Client: The target is the bacterial small ribosomal subunit protein bS20.

Target sequence: MPNHKSAEKRERQNKIRNAVNTSNRTRLRSQIRSLRSVIAAGNASEAQTVLSQTVSIIDKAVQKGVLHRNTAARHKARLTVRVNAIAAK

Starting nanobody, numbered sequentially along the chain: QVQLVESVGGLVQPGDSLRLSCAASGPGSIAYIMAWFRQVPGKEREFVSHIDWDGNADYADSVEGRFTISRDSAKRTVYLQMNTLAPEDTAAYYCAAGNFLFGPLSRPSDYESWGQGTLVTVSS

Computed backbone of the complex, before any changes:
Amino acid sequence: MPNHKSAEKRERQNKIRNAVNTSNRTRLRSQIRSLRSVIAAGNASEAQTVLSQTVSIIDKAVQKGVLHRNTAARHKARLTVRVNAIAAK
Amino acid sequence: QVQLVESVGGLVQPGDSLRLSCAASGPGSIAYIMAWFRQVPGKEREFVSHIDWDGNADYADSVEGRFTISRDSAKRTVYLQMNTLAPEDTAAYYCAAGNFLFGPLSRPSDYESWGQGTLVTVSS
């Protein structure tokens, strides 16, 4: 039945597209996790560098439609407060 | 910025294996996506593989099943295990690093930092 094979191909393509979107979200979460690791280590200088990288990635996520701008603003604000807290010590 | 140092390549025979490594250093290097590219003289750099910081990997069709990329986050090092080498694999191999999050990450323009390259020769 040709229609079964066509539907199966479309389902495979949808799974590939969903995997790419999941990969993008996983990379964002992993980037944020790496920043939290640097914050926990207490290295203020490296935390500032990784924060700058993380802010850039969050902004790109909004530009690409992966993340809503309000969610992005909350992420950036929370992470910035944490980095500033270790610098203020 | 991030600095990348590749291991020494080599001269091997068809069917042999070779393992390359690339050590990353510098501020923020833990957060980068790492990749391998290769270049035959007179041609554009060709994507080989990339790996994210969680170990998720992707491969060019020409090397999938033969090459394996891995990383050791504690040593900030990425590896390329190359098995069943053929003369077509002869190239200068480059380590690359970048923080571009979106897309296939298979273009040289997706990466910010590059190693100096190491030659792998597979003789007949």
């Amino acid at each position: 039945m040709p229609n079964h094979k066509s539907a199966e191909k479309r389902e495979r393509q949808n799974k590939i597209r969903n995997a790419v979107n999941t990969s993008n979200r996983t990379r964002l979460r992993s980037q944020i996790r790496s920043l939290r690791s640097v914050i926990a280590a207490g290295n203020a200088s490296e935390a500032q560098t990784v924060l700058s990288q993380t802010v850039s990635i969050i902004d790109k996520a909004v530009q690409k439609g992966v993340l809503h701008r309000n969610t992005a603003a909350r992420h950036k604000a929370r992470l910035t407060v944490r980095v500033n807290a270790i610098a203020a010590k | 910025q991030v600095q990348l140092v590749e291991s020494v390549g080599g001269l091997v025979q068809p069917g042999d294996s070779l393992r390359l490594s690339c050590a990353a250093s510098g501020p923020g290097s833990i957060a980068y996506i790492m990749a391998w590219f290769r270049q035959v003289p007179g041609k554009e750099r060709e994507f080989v593989s990339h790996i994210d910081w969680d170990g998720n990997a992707d491969y060019a069709d020409s090397v999938e099943g033969r090459f394996t990329i891995s990383r050791d986050s504690a040593k900030r090092t990425v590896y390329l295990q190359m098995n069943t080498l053929a003369p077509e694999d002869t190239a200068a191999y480059y380590c690359a690093a970048g923080n571009f999050l979106f897309g296939p990450l298979s273009r040289p323009s997706d990466y910010e930092s590059w190693g100096q390259g190491t030659l792998v020769t597979v003789s007949s």

Consultant: Every structure and outcome here is a prediction, and none comes from measurement.

Client: The first variant changes the binder's Gly28 to Tyr in CDR1 and Leu105 to Asp in CDR3. Neither has assignable contacts, since the starting design lacks a reliable pose. Say whether the pair raises predicted binding.

Consultant: It doesn't; it lowers it. The variant has no reliable pose either, so contacts cannot explain the drop. The starting design remains the parent sequence, the one that new changes are made on.

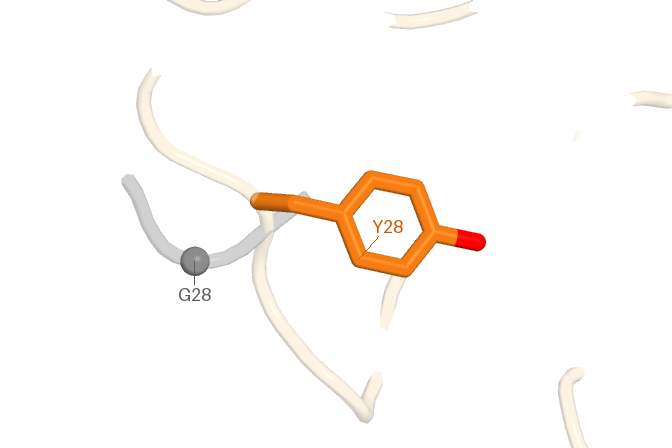
Gly28 to Tyr, with the old binder laid onto the new pose, the old side chain gray and the new one orange; target residues, blue in close-ups, are too distant to appear. Here and below, any dashes link polar atoms that lie close in one sampled model; the text goes by what most predictions agree on, which may be fewer bonds.

Client: What happens to binding when the still unplaced binder carries Ile33 to Val in CDR1, Asn56 to Ser in CDR2 and Phe102 to Ile in CDR3?

Consultant: Predicted binding deteriorates. All three side chains shrink, which may remove useful surface, but the pose is too uncertain to tell. The changes are dropped.

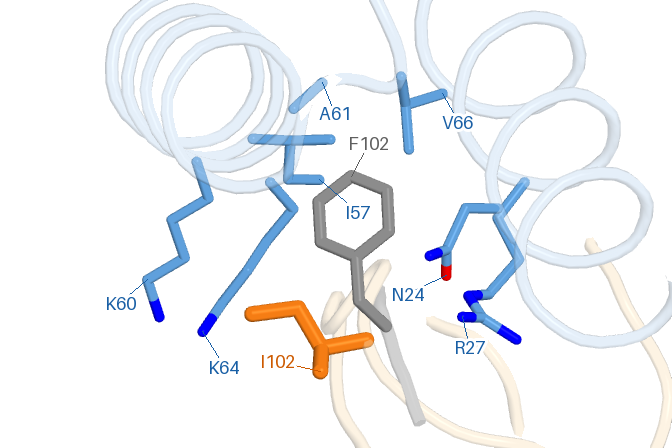
Phe102 to Ile, with target residues including Asn24, Arg27, Ile57 and Lys60.

Client: Could you check whether Pro27 to Thr in CDR1, with Leu101 to Tyr and Gly103 to Ser in CDR3, gives the target a stronger partner? Again, the old contacts are unknown.

Consultant: No, a weaker one is predicted. Replacing proline and glycine can alter loop shape, though no dependable pose supports that explanation. The parent sequence stays.

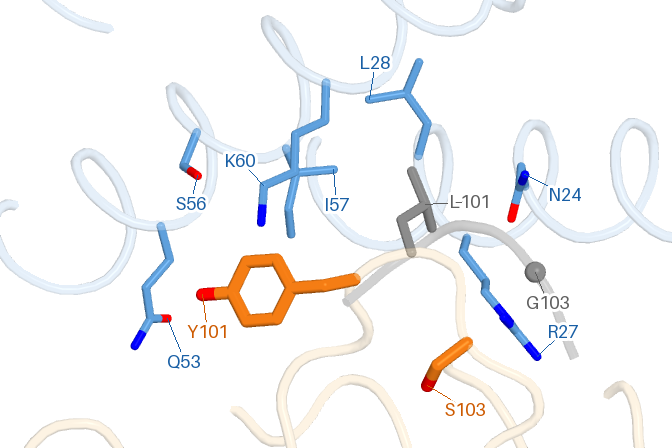
Leu101 to Tyr and Gly103 to Ser, with target residues including Arg27, Gln53, Ile57 and Lys60.

Client: Tighter or looser binding after Gly28 to Pro and Tyr32 to Asp, two CDR1 positions with no established partners?

Consultant: Looser, by prediction. The binder still finds no convincing placement, so the cause is unclear, and neither change is kept.

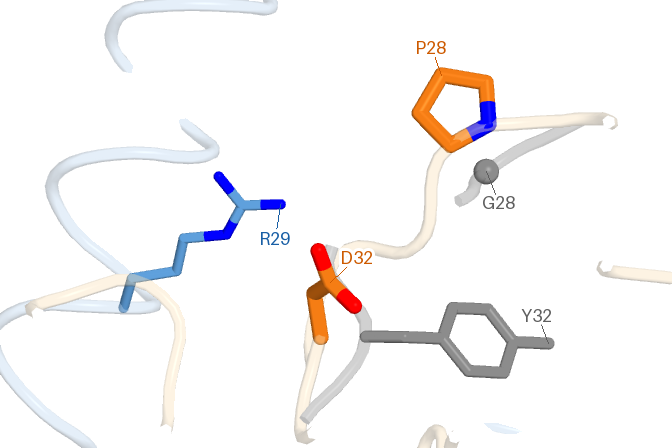
Gly28 to Pro and Tyr32 to Asp, with target Arg29 and the old binder laid onto the new pose.

Client: Take that same CDR1 tyrosine alone. Say whether Tyr32 to Leu raises predicted binding.

Consultant: It does, and the binder now has a credible pose. Leu32 only grazes the target's Gln53, so direct contact hardly explains the gain; perhaps leucine lets the loops settle differently in this sequence. This variant becomes the parent sequence.

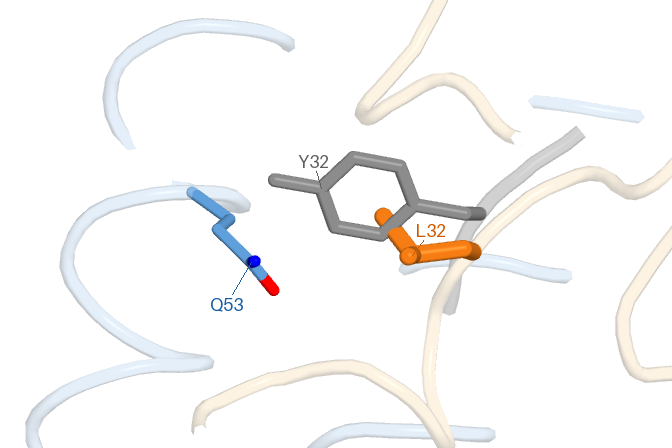
Tyr32 to Leu, beside target Gln53.

Client: In CDR2, Trp53 lies against the target's Arg33, Ser34 and Ser37 and makes a backbone hydrogen bond to its Ser30. In CDR3, Leu101 has a backbone hydrogen bond to target Arg27. What happens with Trp53 to Phe and Leu101 to Asp?

Consultant: Predicted binding improves. Phe53 keeps the same contacts with a smaller ring, while Asp101 forms a salt bridge with target Lys60 in place of the backbone bond. That charge pairing is a plausible reason, although neither change is tested alone. Both carry forward.

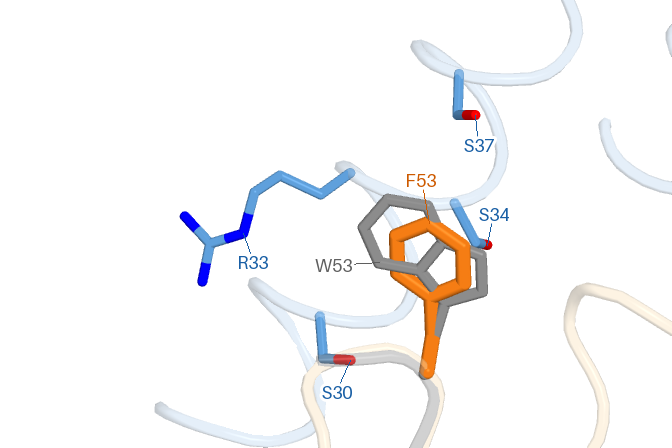
Trp53 to Phe, with target Ser30, Arg33, Ser34 and Ser37.

Client: Gly98 in CDR3 has no lasting contact with the target. Could you check whether Gly98 to Leu makes a stronger partner than the parent sequence?

Consultant: No, a far weaker one in the prediction, and the reliable pose is lost. With its present neighbours, the loop may need glycine's flexibility or lack room for leucine. Gly98 stays.

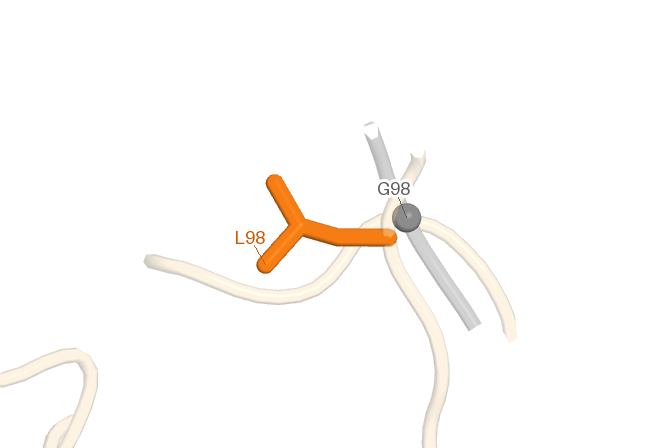
Gly98 to Leu, with no target residue near enough to draw.

Client: Next door, Asn99 hydrogen-bonds to the target's Gln53. Tighter or looser after Asn99 to Arg?

Consultant: Tighter, as modelled. Arg99 rests against Gln53 without that hydrogen bond, and the binder's Ile30 gains contact with target Val38. The longer side chain may offer more packing surface or shift how the binder sits. Arg99 joins the parent sequence.

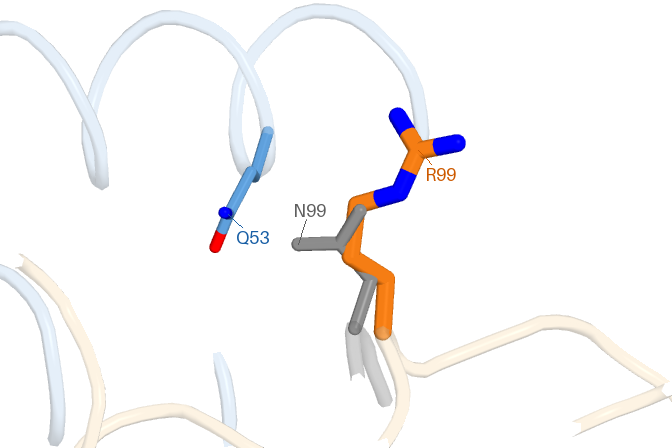
Asn99 to Arg, beside target Gln53.

Client: Asp52 in CDR2 has a salt bridge to target Arg27 and a hydrogen bond to target Ser30. Phe100 in CDR3 presses on the target's Arg27, Leu28 and Ile57. Say whether Asp52 to Val with Phe100 to Val raises predicted binding.

Consultant: It does. Val52 gives up both polar interactions and sits against Ser30, while Val100 keeps Arg27 and Ile57. Elsewhere, binder Asp54 gains a salt bridge to target Arg29, binder Asn56 meets target Thr26, and binder Asp101 adds a backbone hydrogen bond to target Arg27, though Ile30 loosens from target Val38. The compact valines may let the surrounding loops seat better. Both are kept, and their effects cannot be separated.

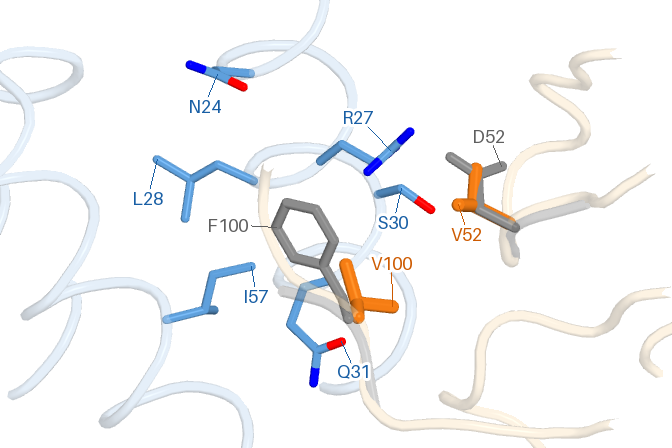
Phe100 to Val and Asp52 to Val, with target residues including Arg27, Leu28, Ser30 and Ile57.

Client: In CDR3, Gly98 still has no stable partner, and Pro104 just brushes target Arg27. What happens with Gly98 to Leu and Pro104 to Asp?

Consultant: Predicted binding stays about level. Leu98 makes no steady contact, and Asp104 only skims Arg27, forming no salt bridge. The binder's Ile30 and Val100 gain packing on target Val38 and Gln31, respectively. However, its Gly28 loses a backbone hydrogen bond to target Glu46, and target Arg27 loses both a salt bridge from binder Asp58 and packing from binder Phe102. Neither change is kept, but leucine is now tolerated, possibly because its loop has changed.

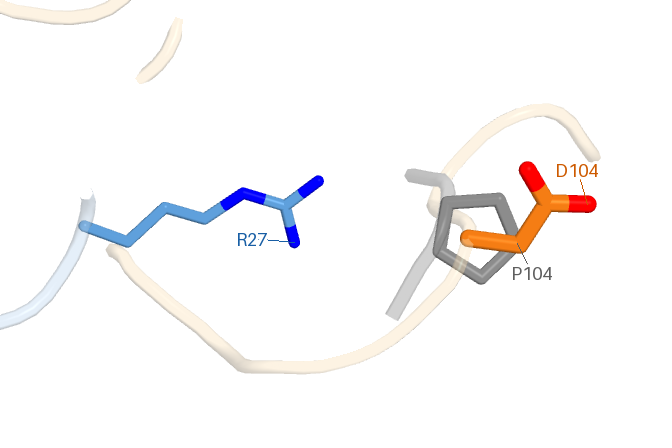
Pro104 to Asp, beside target Arg27.

Client: In CDR1, Ser29 and Ile30 lightly touch target Glu46, and Ile30 also grazes target Ser37 and Val38. Phe53 holds its patch, from target Ser30 to Ser37. Could you check whether Ser29 to Pro, Ile30 to Leu and Phe53 to Leu make a stronger partner?

Consultant: No, a much weaker one is predicted, with no trustworthy pose. Proline may distort CDR1, or leucine may cover the target helix less well than an aromatic ring, but no single change can be blamed. All are discarded.

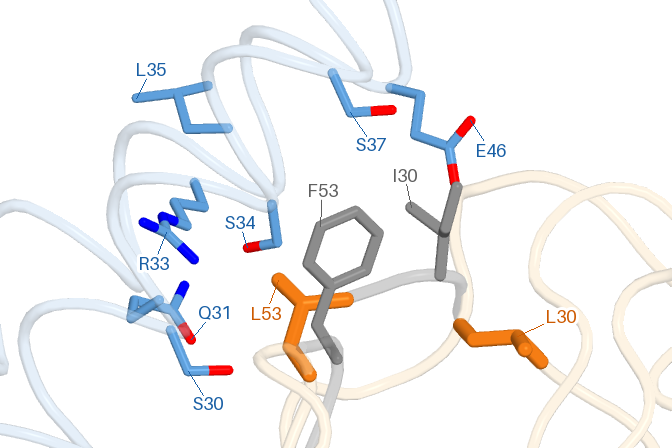
Phe53 to Leu and Ile30 to Leu, laid onto the earlier design's pose, with target residues including Arg33, Ser34, Ser37 and Glu46.

Client: Ile30 has those same light contacts. Asp101 pairs with target Lys60 and bonds through the backbone to target Arg27, while Phe102 nestles among the target's Asn24, Arg27, Ile57, Lys60, Ala61 and Lys64. Tighter or looser after Ile30 to Trp, Asp101 to Trp and Phe102 to Tyr?

Consultant: Far looser, by prediction, and the binder can no longer be placed with confidence. All three side chains grow and the charge facing Lys60 disappears, so crowding and a lost salt bridge are both plausible causes. The parent sequence stands.

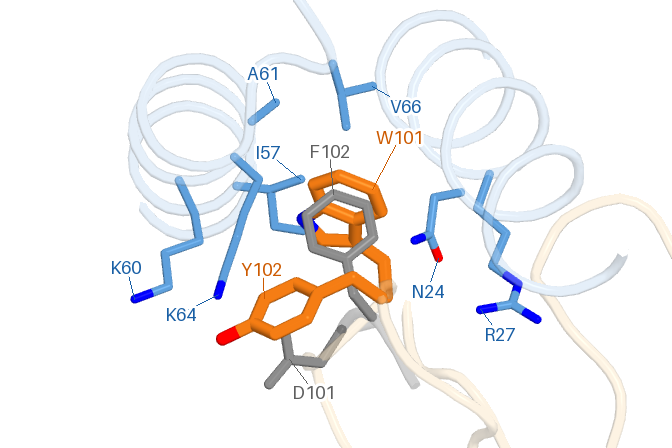
Phe102 to Tyr and Asp101 to Trp, with target residues including Arg27, Ile57, Lys60 and Lys64.

Client: Asn56 in CDR2 leans on target Thr26. Say whether Asn56 to His raises predicted binding.

Consultant: It doesn't; binding is essentially flat. His56 also leans on Thr26, suggesting that this contact is undemanding, while binder Phe102 loses its packing against target Arg27. Asn56 is retained.

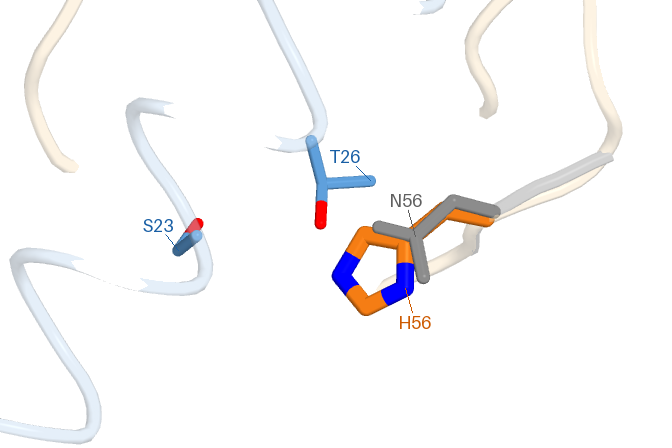
Asn56 to His, with target Ser23 and Thr26.

Client: The binder's Leu32 and Pro104 make only glancing contact with target Gln53 and Arg27, respectively. What happens with Leu32 to Tyr and Pro104 to Asp?

Consultant: Predicted binding deteriorates. Tyr32 still just reaches Gln53, and Asp104 has no steady partner. Target Arg27 loses its contacts with binder Asp58 and Phe102, but those losses also occur in a variant that holds level, so they are an incomplete explanation. Neither change is adopted.

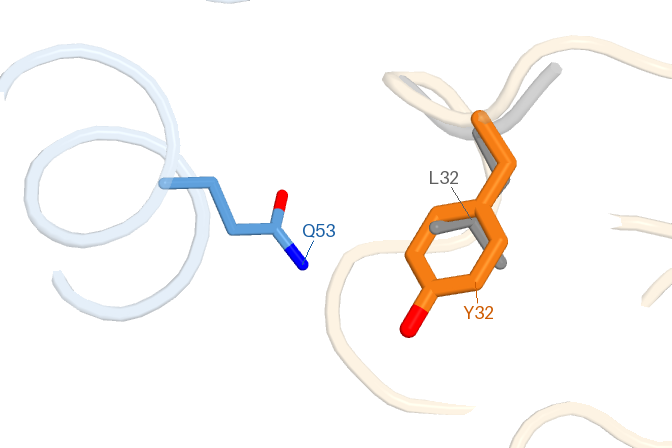
Leu32 to Tyr, beside target Gln53.

Client: With Asn56 still on target Thr26 and Pro104 at the edge of target Arg27, could you check whether Asn56 to Asp and Pro104 to Thr make a stronger partner?

Consultant: No, a roughly equivalent one is expected. Both new residues keep the old contacts. Binder Asp54 loses its salt bridge to target Arg29, and Phe102 slips off target Arg27, apparently at little cost. The parent sequence is unchanged.

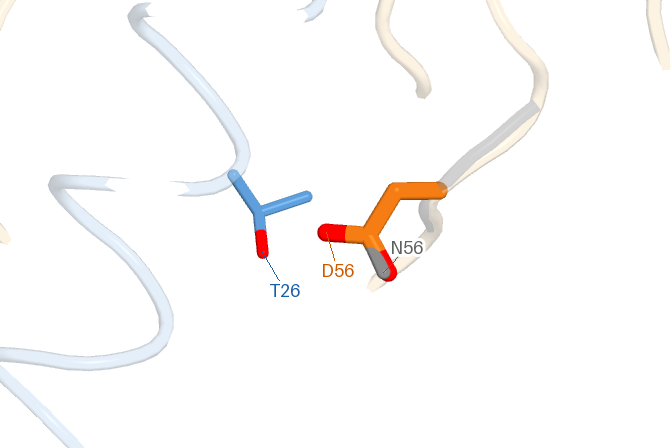
Asn56 to Asp, beside target Thr26.

Client: Tighter or looser after combining Leu32 to Tyr, Asn56 to His and Pro104 to Asp? The old residues respectively graze Gln53, rest on Thr26 and graze Arg27 of the target.

Consultant: Neither, really, in the prediction. Those contacts persist, binder Gly103 gains a backbone hydrogen bond to target Asn24, and Phe102 again leaves target Arg27. The new bond might offset the cost seen without His56. Nothing carries forward.

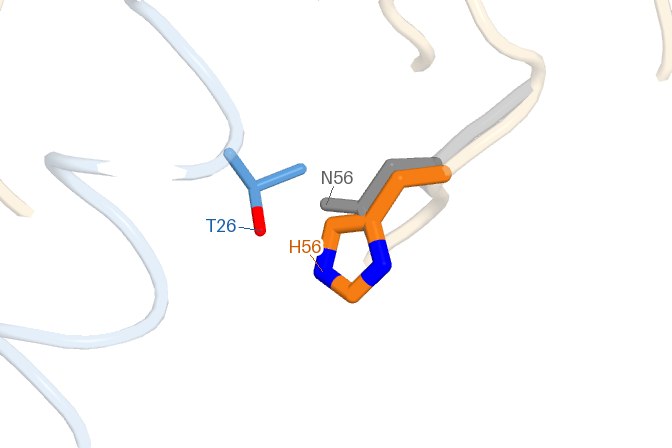
Asn56 to His, beside target Thr26.

Client: Ser29 brushes target Glu46, Leu32 brushes target Gln53, and Gly98 has no stable contact. Say whether Ser29 to Val, Leu32 to Tyr and Gly98 to Leu raise predicted binding.

Consultant: They do, although the new residues touch the target no more than the old ones. Instead, the binder's Ile30, Ile33 and Val100 gain packing against target Val38, Arg27 and Gln31, respectively. Binder Ala31 leaves target Val50, and Asp58 loses its salt bridge to target Arg27. The trio may reshape the loops so that their neighbours fit better, and all three are kept.

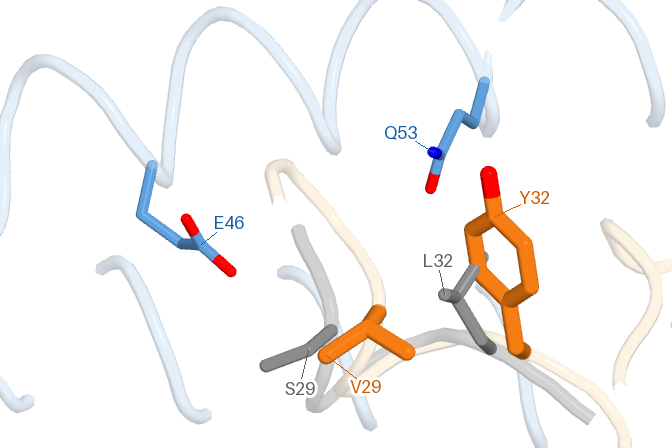
Ser29 to Val and Leu32 to Tyr, with target Glu46 and Gln53.

Client: Which design comes out best overall?

Consultant: That variant, which has a confidently modelled interface and is predicted to bind far better than the start. It carries Ser29 to Val, Asp52 to Val, Trp53 to Phe, Gly98 to Leu, Asn99 to Arg, Phe100 to Val and Leu101 to Asp, with position 32 back to tyrosine.

Final sequence: QVQLVESVGGLVQPGDSLRLSCAASGPGVIAYIMAWFRQVPGKEREFVSHIVFDGNADYADSVEGRFTISRDSAKRTVYLQMNTLAPEDTAAYYCAALRVDFGPLSRPSDYESWGQGTLVTVSS

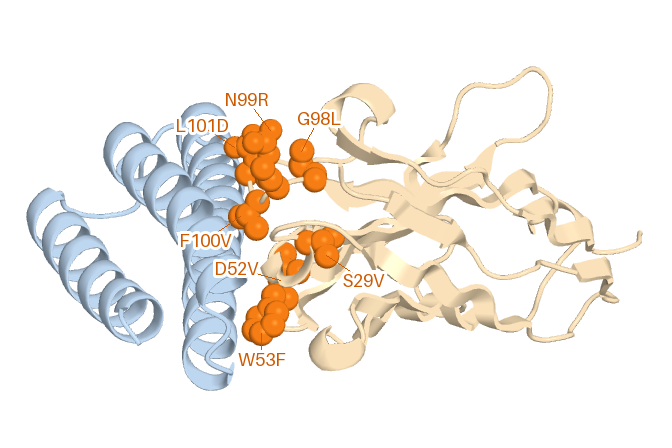
The whole final complex, with the target pale blue, the binder pale orange and side chains that differ from the start as orange spheres.

Client: So what does this target want from a binder?

Consultant: The predictions favor close packing along its helices, with acidic residues placed where they can pair with its basic ones. In CDR3, that means compact Val100 against the target's Arg27, Gln31 and Ile57, acidic Asp101 opposite its Lys60, and aromatic Phe102 among its Ile57, Ala61 and nearby arginine and lysine side chains. The long Arg99, a gain on its own, lies against target Gln53. Target Arg27 is a hub, also receiving packing from binder Ile33 and Leu105 and backbone hydrogen bonds from Asp101 and Gly103.

In CDR2, they favor a small hydrophobic Val52 on target Ser30, aromatic Phe53 across target Arg33, Ser34 and Ser37, and acidic Asp54, which ends up paired with Arg33. Binder Ile30 supplies hydrophobic contact with target Val38, while Gly28, through a backbone hydrogen bond, and framework Arg76, through a salt bridge, hold target Glu46. Binder position 56 is permissive, accepting asparagine, histidine or aspartate.

The predictions disfavor enlarging binder positions 30, 101 and 102 together, and combining proline at 29 with leucines at 30 and 53. No variant with aspartate at 104 improves, so an acid merely near an arginine is not enough. Positions 32 and 98 scarcely meet the target, yet the same residues there appear in both gains and losses, so they are best judged together with the surrounding loops.